# A minibinder interface on a Bacillota endonuclease/exonuclease/phosphatase family protein

The target was an endonuclease/exonuclease/phosphatase family protein from Bacillota, possibly a single domain of it. The site comprised a stretch of surface loop and the neighboring helices, faced by helices 1 and 3 of an 86-residue minibinder. All structures and binding changes were computed, not measured.

Target sequence: MRLLSINTHSIIEKNYDEKTKNFLEHIAKLQPDIIAMQEVNQTADFPEAVPVLQNGRCRNGKESRHLKADNHVALVAAELRKQGLDYNWTWLPMKLGYSKYDEGLAILSKKPIAETNVVLLSKDADYSNWRTRYALGVRPAGMEDWFYTVHLGWWTDEVEPFEGQWQKLQNEVIAHKHEGRIFLMGDFNSPAEVRGEGYDLIAGSGWHDTYLLAKDKDSGVTVQGVIDGWRDKLSEADMLNGMRIDHIWCNEQADVEKSRVCFNGNNEPVISDHYGVVIDLED

Starting binder: SAEDEMMDPLRDFVRSALDRFLAGEVTPAEVMEELPDFNDELREEFADDFDPEELEDLVKQVDKRLRRILIVAFGDATEAIEAAER

This is the structural model for those sequences.
Amino acid sequence: MRLLSINTHSIIEKNYDEKTKNFLEHIAKLQPDIIAMQEVNQTADFPEAVPVLQNGRCRNGKESRHLKADNHVALVAAELRKQGLDYNWTWLPMKLGYSKYDEGLAILSKKPIAETNVVLLSKDADYSNWRTRYALGVRPAGMEDWFYTVHLGWWTDEVEPFEGQWQKLQNEVIAHKHEGRIFLMGDFNSPAEVRGEGYDLIAGSGWHDTYLLAKDKDSGVTVQGVIDGWRDKLSEADMLNGMRIDHIWCNEQADVEKSRVCFNGNNEPVISDHYGVVIDLED
Amino acid sequence: SAEDEMMDPLRDFVRSALDRFLAGEVTPAEVMEELPDFNDELREEFADDFDPEELEDLVKQVDKRLRRILIVAFGDATEAIEAAER
Repeated sequence: MRLLSINTHSIIEKNYDEKTKNFLEHIAKLQPDIIAMQEVNQTADFPEAVPVLQNGRCRNGKESRHLKADNHVALVAAELRKQGLDYNWTWLPMKLGYSKYDEGLAILSKKPIAETNVVLLSKDADYSNWRTRYALGVRPAGMEDWFYTVHLGWWTDEVEPFEGQWQKLQNEVIAHKHEGRIFLMGDFNSPAEVRGEGYDLIAGSGWHDTYLLAKDKDSGVTVQGVIDGWRDKLSEADMLNGMRIDHIWCNEQADVEKSRVCFNGNNEPVISDHYGVVIDLED
Repeated sequence: SAEDEMMDPLRDFVRSALDRFLAGEVTPAEVMEELPDFNDELREEFADDFDPEELEDLVKQVDKRLRRILIVAFGDATEAIEAAER
């Protein structure tokens, strides 16, 4: 089983159309069974796609939203389908970014989606608050495993500290009825290199970092240079050394053959201000 | 950015195309046939804003994005759009 996670940055990304083309070409080669995406945007006032496309694909939290014709994951799924890769997918809008974008989470699955779970992680569901966060989970048809796309906040955020969001995430996904393993896939904004913060909290909660479980692995660096939300938090050394803030966690031991970074300019072209993570599981 | 300046006419085209489709006035294939004229309108509107090579590159980039958007916009008509592109 192949799992991929990437913070896409999506429509905001410079050279978006060329980067989208490069993403599609390499996803068609990689063919992950599950793709977890973060910062999956649409233009909030863009024309809506025809109603039949919207049915059952847009998840709604507190506010009802519709799929727009420029929705990033909708474009990706449509282009993959043109190539004979009919991925099943769902999208969750979380918040209105900069009064311009519906920012959301997405999952694509090779298998049909049998169940979904929407988990509020922030203190409230205020759509206008850039600190509003959710997790979005799916159970694929014929599987007992659950896969969540996540985008968590920073350790020391005065309003929405990581610790509260993590405890809510962990409690909700464990309490939700499940027969299999739980995978948390995404942007945790917690560097694996920093002790006594978000990474150690997750590991100390009994979750297994699939990067550490992997028999074969690379450097794991998912962010190098300046990215959104980190500009005022990065030292010059942090920008040069890079960080591993994108992770795939499992609540159980797993047989991980390989973990590598993707879309980093070496393995695949850069398509975002984050690199992706891809793992191969022995199942 | 230069691409952002073309997003307003792109959005207006998509809105018009969807309204006409839902009214039964055009098919998705007929909308795809309008794209050369839309691209010429962009060239005319922005002729004074960019040099000729830059303008042509921007129009080609907007055309590629618009084609992707129209596939999503028409949903179940995706096969008809794909056939028209061949």

Each trial was compared with the baseline, the best design up to that point. Replaced residues belong to the binder, and the residues they contact belong to the target.

## The target's F46–V50 loop and its edge

Trial 1 combined V14→Y/L18→A/I69→V. V14 had packed against target F46 and P47, L18 had grazed P47, E48 and V50, and I69 had rested on F46, A69 and D70. These replacements likely disfavored complex formation strongly. No reliable pose emerged. Enlarging one side chain while trimming two may have spoiled the fit around F46 and P47.

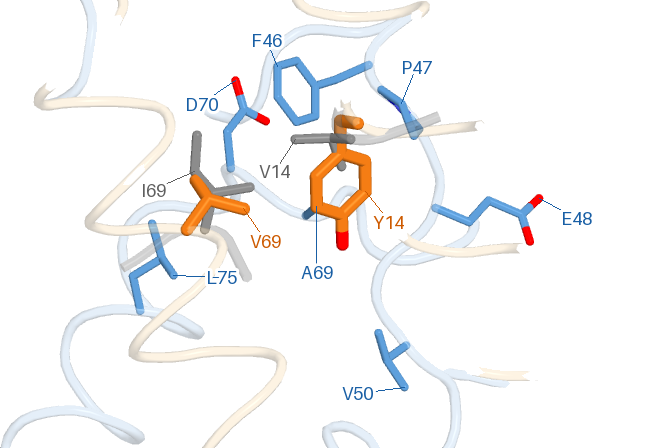
V14→Y and I69→V near target F46, P47, A69 and D70, with old side chains gray, new ones orange and target residues blue. Here and below, any dashes link polar atoms that lie close in one sampled model; the text goes by what most predictions agree on, which may be fewer bonds.

Trial 2 tested A73→Y/D76→F. A73 had formed a backbone hydrogen bond with target V50, while D76 had no stable partner. In the prediction, the variant looked like a far worse binder than the baseline. F76 reached V52, L53, N55, A78 and R81, but Y73 only brushed V50 and V52, and binder F21, R11 and R68 each lost a packing contact. The two rings may have gained surface at the expense of the existing fit.

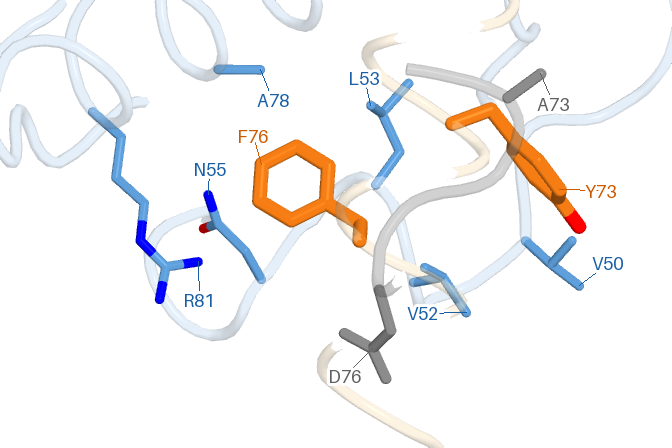
A73→Y/D76→F near target V50, V52, L53, A78 and R81, with the old binder laid onto the new pose.

Trial 3 introduced L22→F/F74→Y, at two positions that had only skimmed target V50. Given these replacements, the variant was expected to fall short of the baseline in binding. F22 packed against V50 and Y74 stayed marginal, so the contacts did not explain the decline.

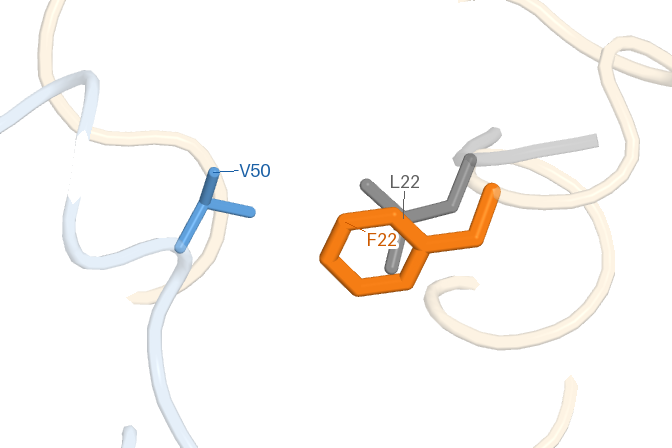
L22→F beside target V50.

## The target's D17 and D45–P47 patches

Trial 4 made R65→I/D76→L/E85→L. R65 had packed against target D17 and formed a salt bridge with it; the other two lacked lasting contacts. Predicted binding went down sharply, and the variant could not be placed with confidence. Isoleucine cannot pair with a carboxylate, a plausible cost, although removing two acidic residues may also have mattered.

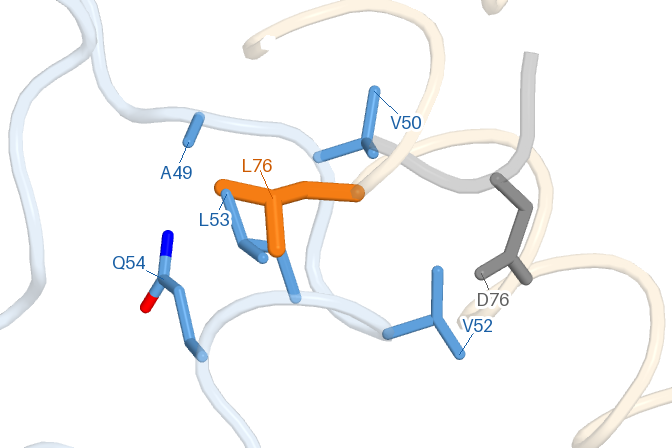
D76→L near target A49, V50, V52, L53 and Q54, with the variant laid onto the earlier design's pose.

Trial 5 tested R15→K/R68→E/E82→A. R15 had hydrogen-bonded to the target's D45 backbone and touched P47. R68 had held D17 through a salt bridge and a backbone hydrogen bond while lying against L75 and E79, and binder E82 had no steady partner. With these introduced, the computed verdict for binding was impairment. K15 kept only the P47 contact, and E68 put a negative charge near D17 and E79, where repulsion probably contributed.

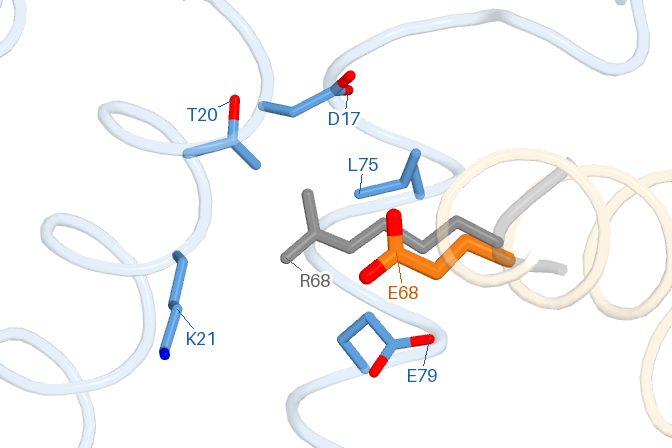
R68→E among target D17, T20, K21, L75 and E79.

Trial 6 paired L10→R/G75→A. L10 had packed against target F46, and G75 had lain at the fringe of V50 and L53. The pair likely disfavored complex formation heavily. No dependable pose was found. A charged group in place of the leucine covering F46 was a reasonable suspect, though it was not tested alone.

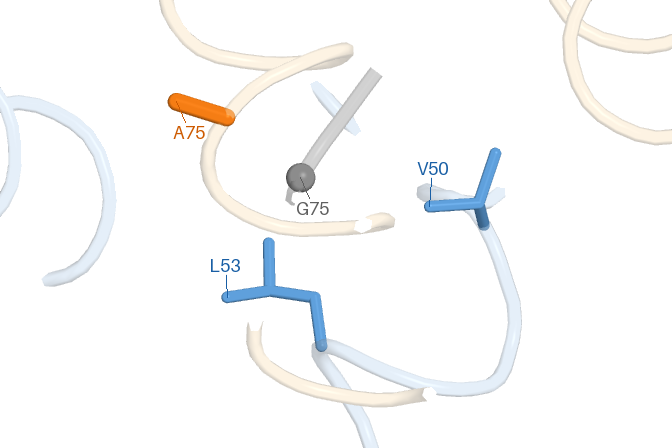
G75→A near target V50 and L53, with the variant laid onto the earlier design's pose.

Trial 7 combined R11→L/Q61→M/I71→V. R11 had formed a salt bridge with target D45 and covered F46 and P47, Q61 had grazed D17, and I71 had leaned on K82. The modelled variant looked like a worse binder than the baseline. L11 retained the F46 and P47 packing, M61 met D17 and V71 still touched K82. The clearest loss was the D45 salt bridge, which nonpolar contact apparently did not make up for.

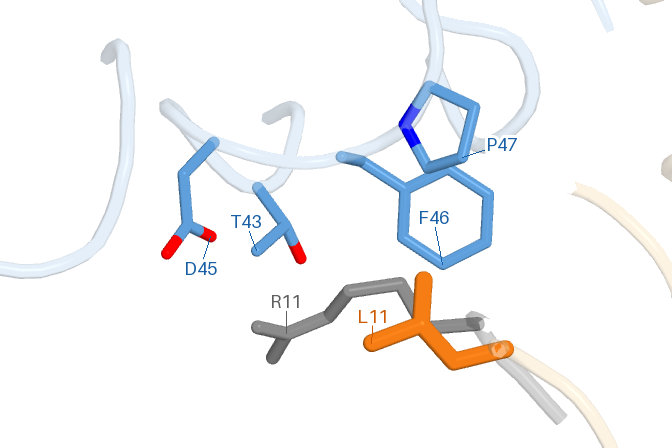
R11→L beside target T43, D45, F46 and P47.

Trial 8 introduced L18→I/R65→Y/E85→L. L18 had lightly touched target P47, E48 and V50, R65 had paired with D17, and E85 had no stable contact. The variant was expected to bind less well than the baseline. Y65 packed against Y16 and D17 without a salt bridge, while binder V14 lost F46 and binder I69 lost D70. As in trial 4, an uncharged side chain may have suited D17 poorly.

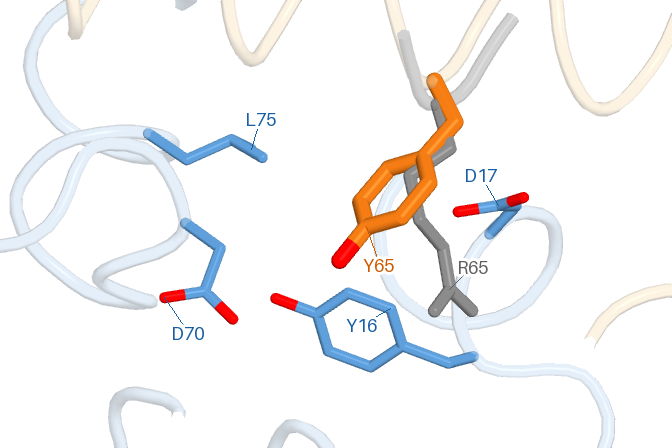
R65→Y among target Y16, D17, D70 and L75.

## Both binder helices along the target's D45–L53 stretch

Trial 9 made R11→K/A73→V/D76→Y. R11 had engaged target D45, F46 and P47, A73 had bonded to the V50 backbone, and D76 had no regular partner. Computed binding went down. K11 kept those contacts, V73 touched A69, and Y76 reached L53 and A78. However, the V50 hydrogen bond and binder F21's packing on V50 disappeared, suggesting that added bulk again unsettled this edge.

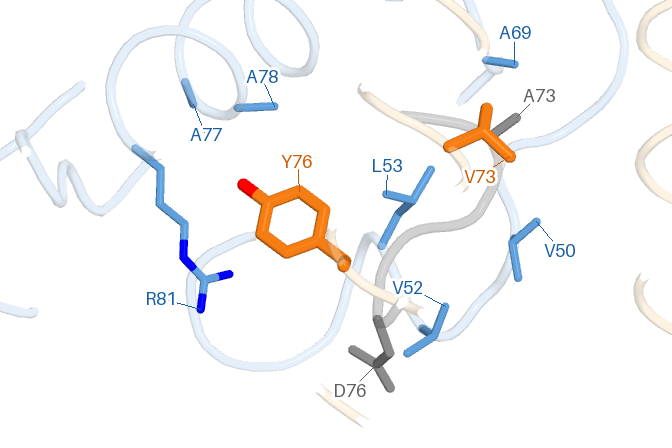
A73→V and D76→Y near target V50, L53, A69 and A78.

Trial 10 tested L22→F/G75→M. Both had brushed target V50, and G75 also L53. With this pair, the predicted verdict for binding was impairment. F22 packed against V50 and M75 against K82, but the binder shifted, with I71 losing K82 and F21 losing V50. Accommodating methionine may have driven the movement, although L22→F had also been part of a weaker prediction in trial 3.

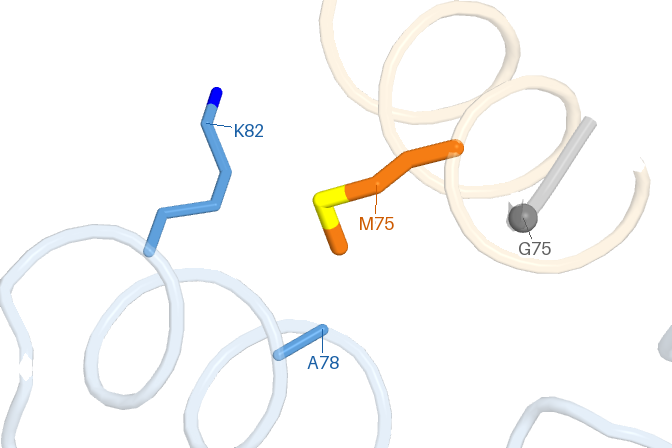
G75→M near target A78 and K82, with the old binder laid onto the new pose.

Trial 11 paired L18→Y/F74→W. L18 had made slight contact with target P47, E48 and V50, and F74 with V50. These replacements likely disfavored complex formation by a wide margin. Y18 packed against V50 and W74 grazed L53, while binder F21 and A73 both lost their hold on V50. The larger rings probably crowded the loop.

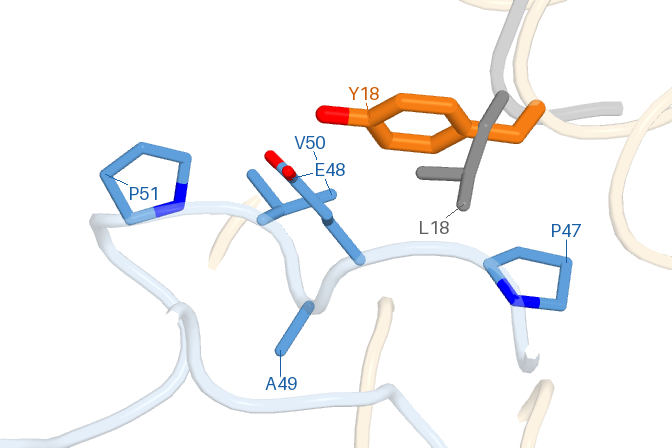
L18→Y against the target segment from P47 to P51.

Trial 12 made R11→K/R65→K, where the arginines had formed salt bridges with target D45 and D17, respectively, and R11 had also covered F46 and P47. The variant looked, by computation, like a worse binder than the baseline. Both bridges survived, but K11 no longer packed on P47, and binder V14 lost F46. Charge alone therefore seemed insufficient; arginine's broader tip may have supported the surrounding packing.

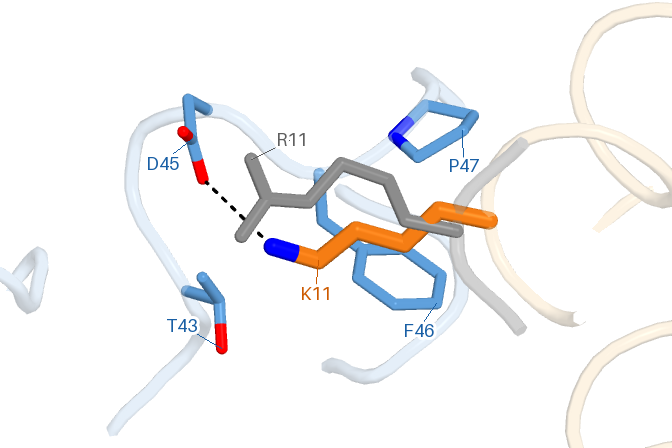
R11→K beside target T43, D45, F46 and P47.

## Binder helix 3 opposite the target's A49–L53 segment

Trial 13 introduced I71→T/A73→Q. I71 had packed against target K82, and A73 had made its backbone hydrogen bond with V50. Given these replacements, the variant was expected to surpass the baseline in binding, and it became the new baseline. Q73 packed against A49 and A69 and hydrogen-bonded to the V50 backbone, while T71 only grazed K82. Binder L22 gained P51 and V72 moved from A69 to A78, though F21 lost V50 and R68 lost E79. Unlike tyrosine or valine, glutamine offers a flexible stem with a polar tip, which may have suited the loop backbone. Its effect was not separated from that of T71.

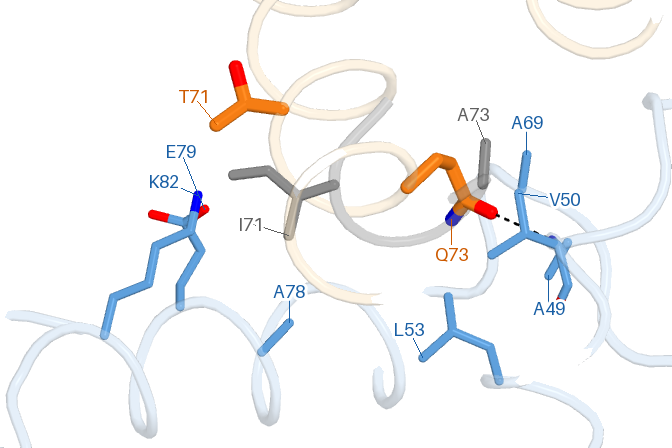
I71→T/A73→Q near target A49, V50, A69 and K82.

Trial 14 added F74→L/G75→A/A80→L. In the new baseline, F74 and G75 had no steady target contact, and A80 just reached target V52. Predicted binding went up, and all three were carried forward. L74 and A75 remained without stable partners, and L80 only brushed V52 and L53. Elsewhere, binder L22 gained V50, A77 gained L53 and I81 gained V52, while D76 lost a salt bridge with target R81. The benefit seemed indirect, perhaps from a better-seated helix 3, since alanine favors helices more than glycine does. The result also pointed to L10→R as the likelier problem in trial 6, although the backgrounds differed.

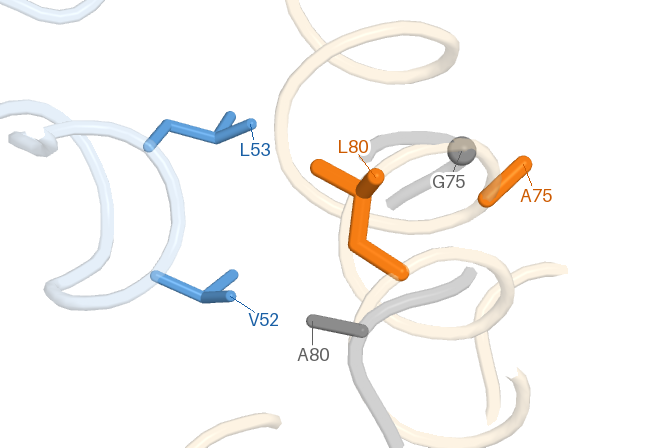
G75→A and A80→L near target V52 and L53.

Trial 15 tested L22→V/Q73→M. L22 had packed against target V50 and P51, while Q73 had touched A49 and A69 and bonded to the V50 backbone. With both introduced, the modelled verdict for binding was impairment. M73 packed against L53, A69, A74 and L75 but made no hydrogen bond, and V22 lost P51. Either loss may have outweighed the new contacts, which included a salt bridge from binder R68 to target E79.

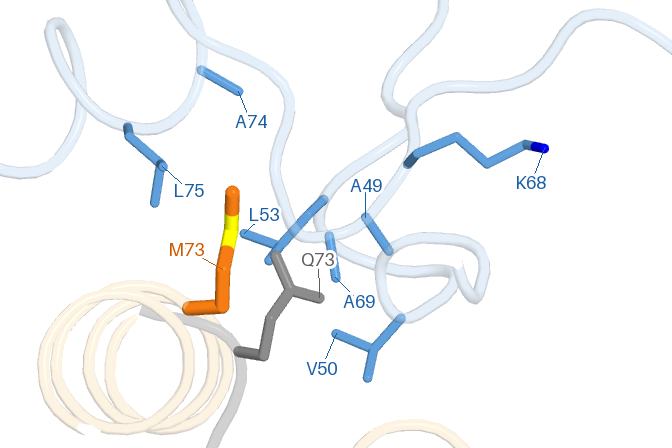
Q73→M among target A49, V50, L53, A69, A74 and L75.

## The whole interface

The best design was that of trial 14, carrying I71→T/A73→Q/F74→L/G75→A/A80→L. It was predicted to bind better than the start, with a confidently modelled interface.

Final binder: SAEDEMMDPLRDFVRSALDRFLAGEVTPAEVMEELPDFNDELREEFADDFDPEELEDLVKQVDKRLRRILTVQLADATELIEAAER

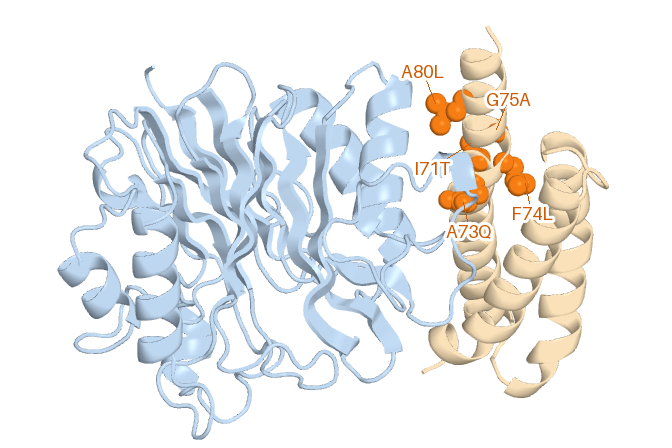
The final complex, with the target pale blue, the binder pale orange and side chains that differ from the start as orange spheres.

Because replacements were always tested in groups, the preferences at single positions remained inferences. The predictions favored nonpolar side chains at binder M7, L10, V14 and I69 around target F46, flanked by arginines: R11 for target D45, and R65 and R68 for target D17. Binder D4 and K64 added salt bridges to target K100 and E18.

Along the target's A49–L53 segment, the predictions favored leucines at binder 18 and 22, a hydrogen-bonding glutamine at 73, and aliphatic packing from A77 and I81, with V72 against target L75 and A78. They disfavored new aromatic bulk at 14, 18, 22, 73, 74 and 76, a charge at 10, and neutralizing, reversing or shortening the interface arginines.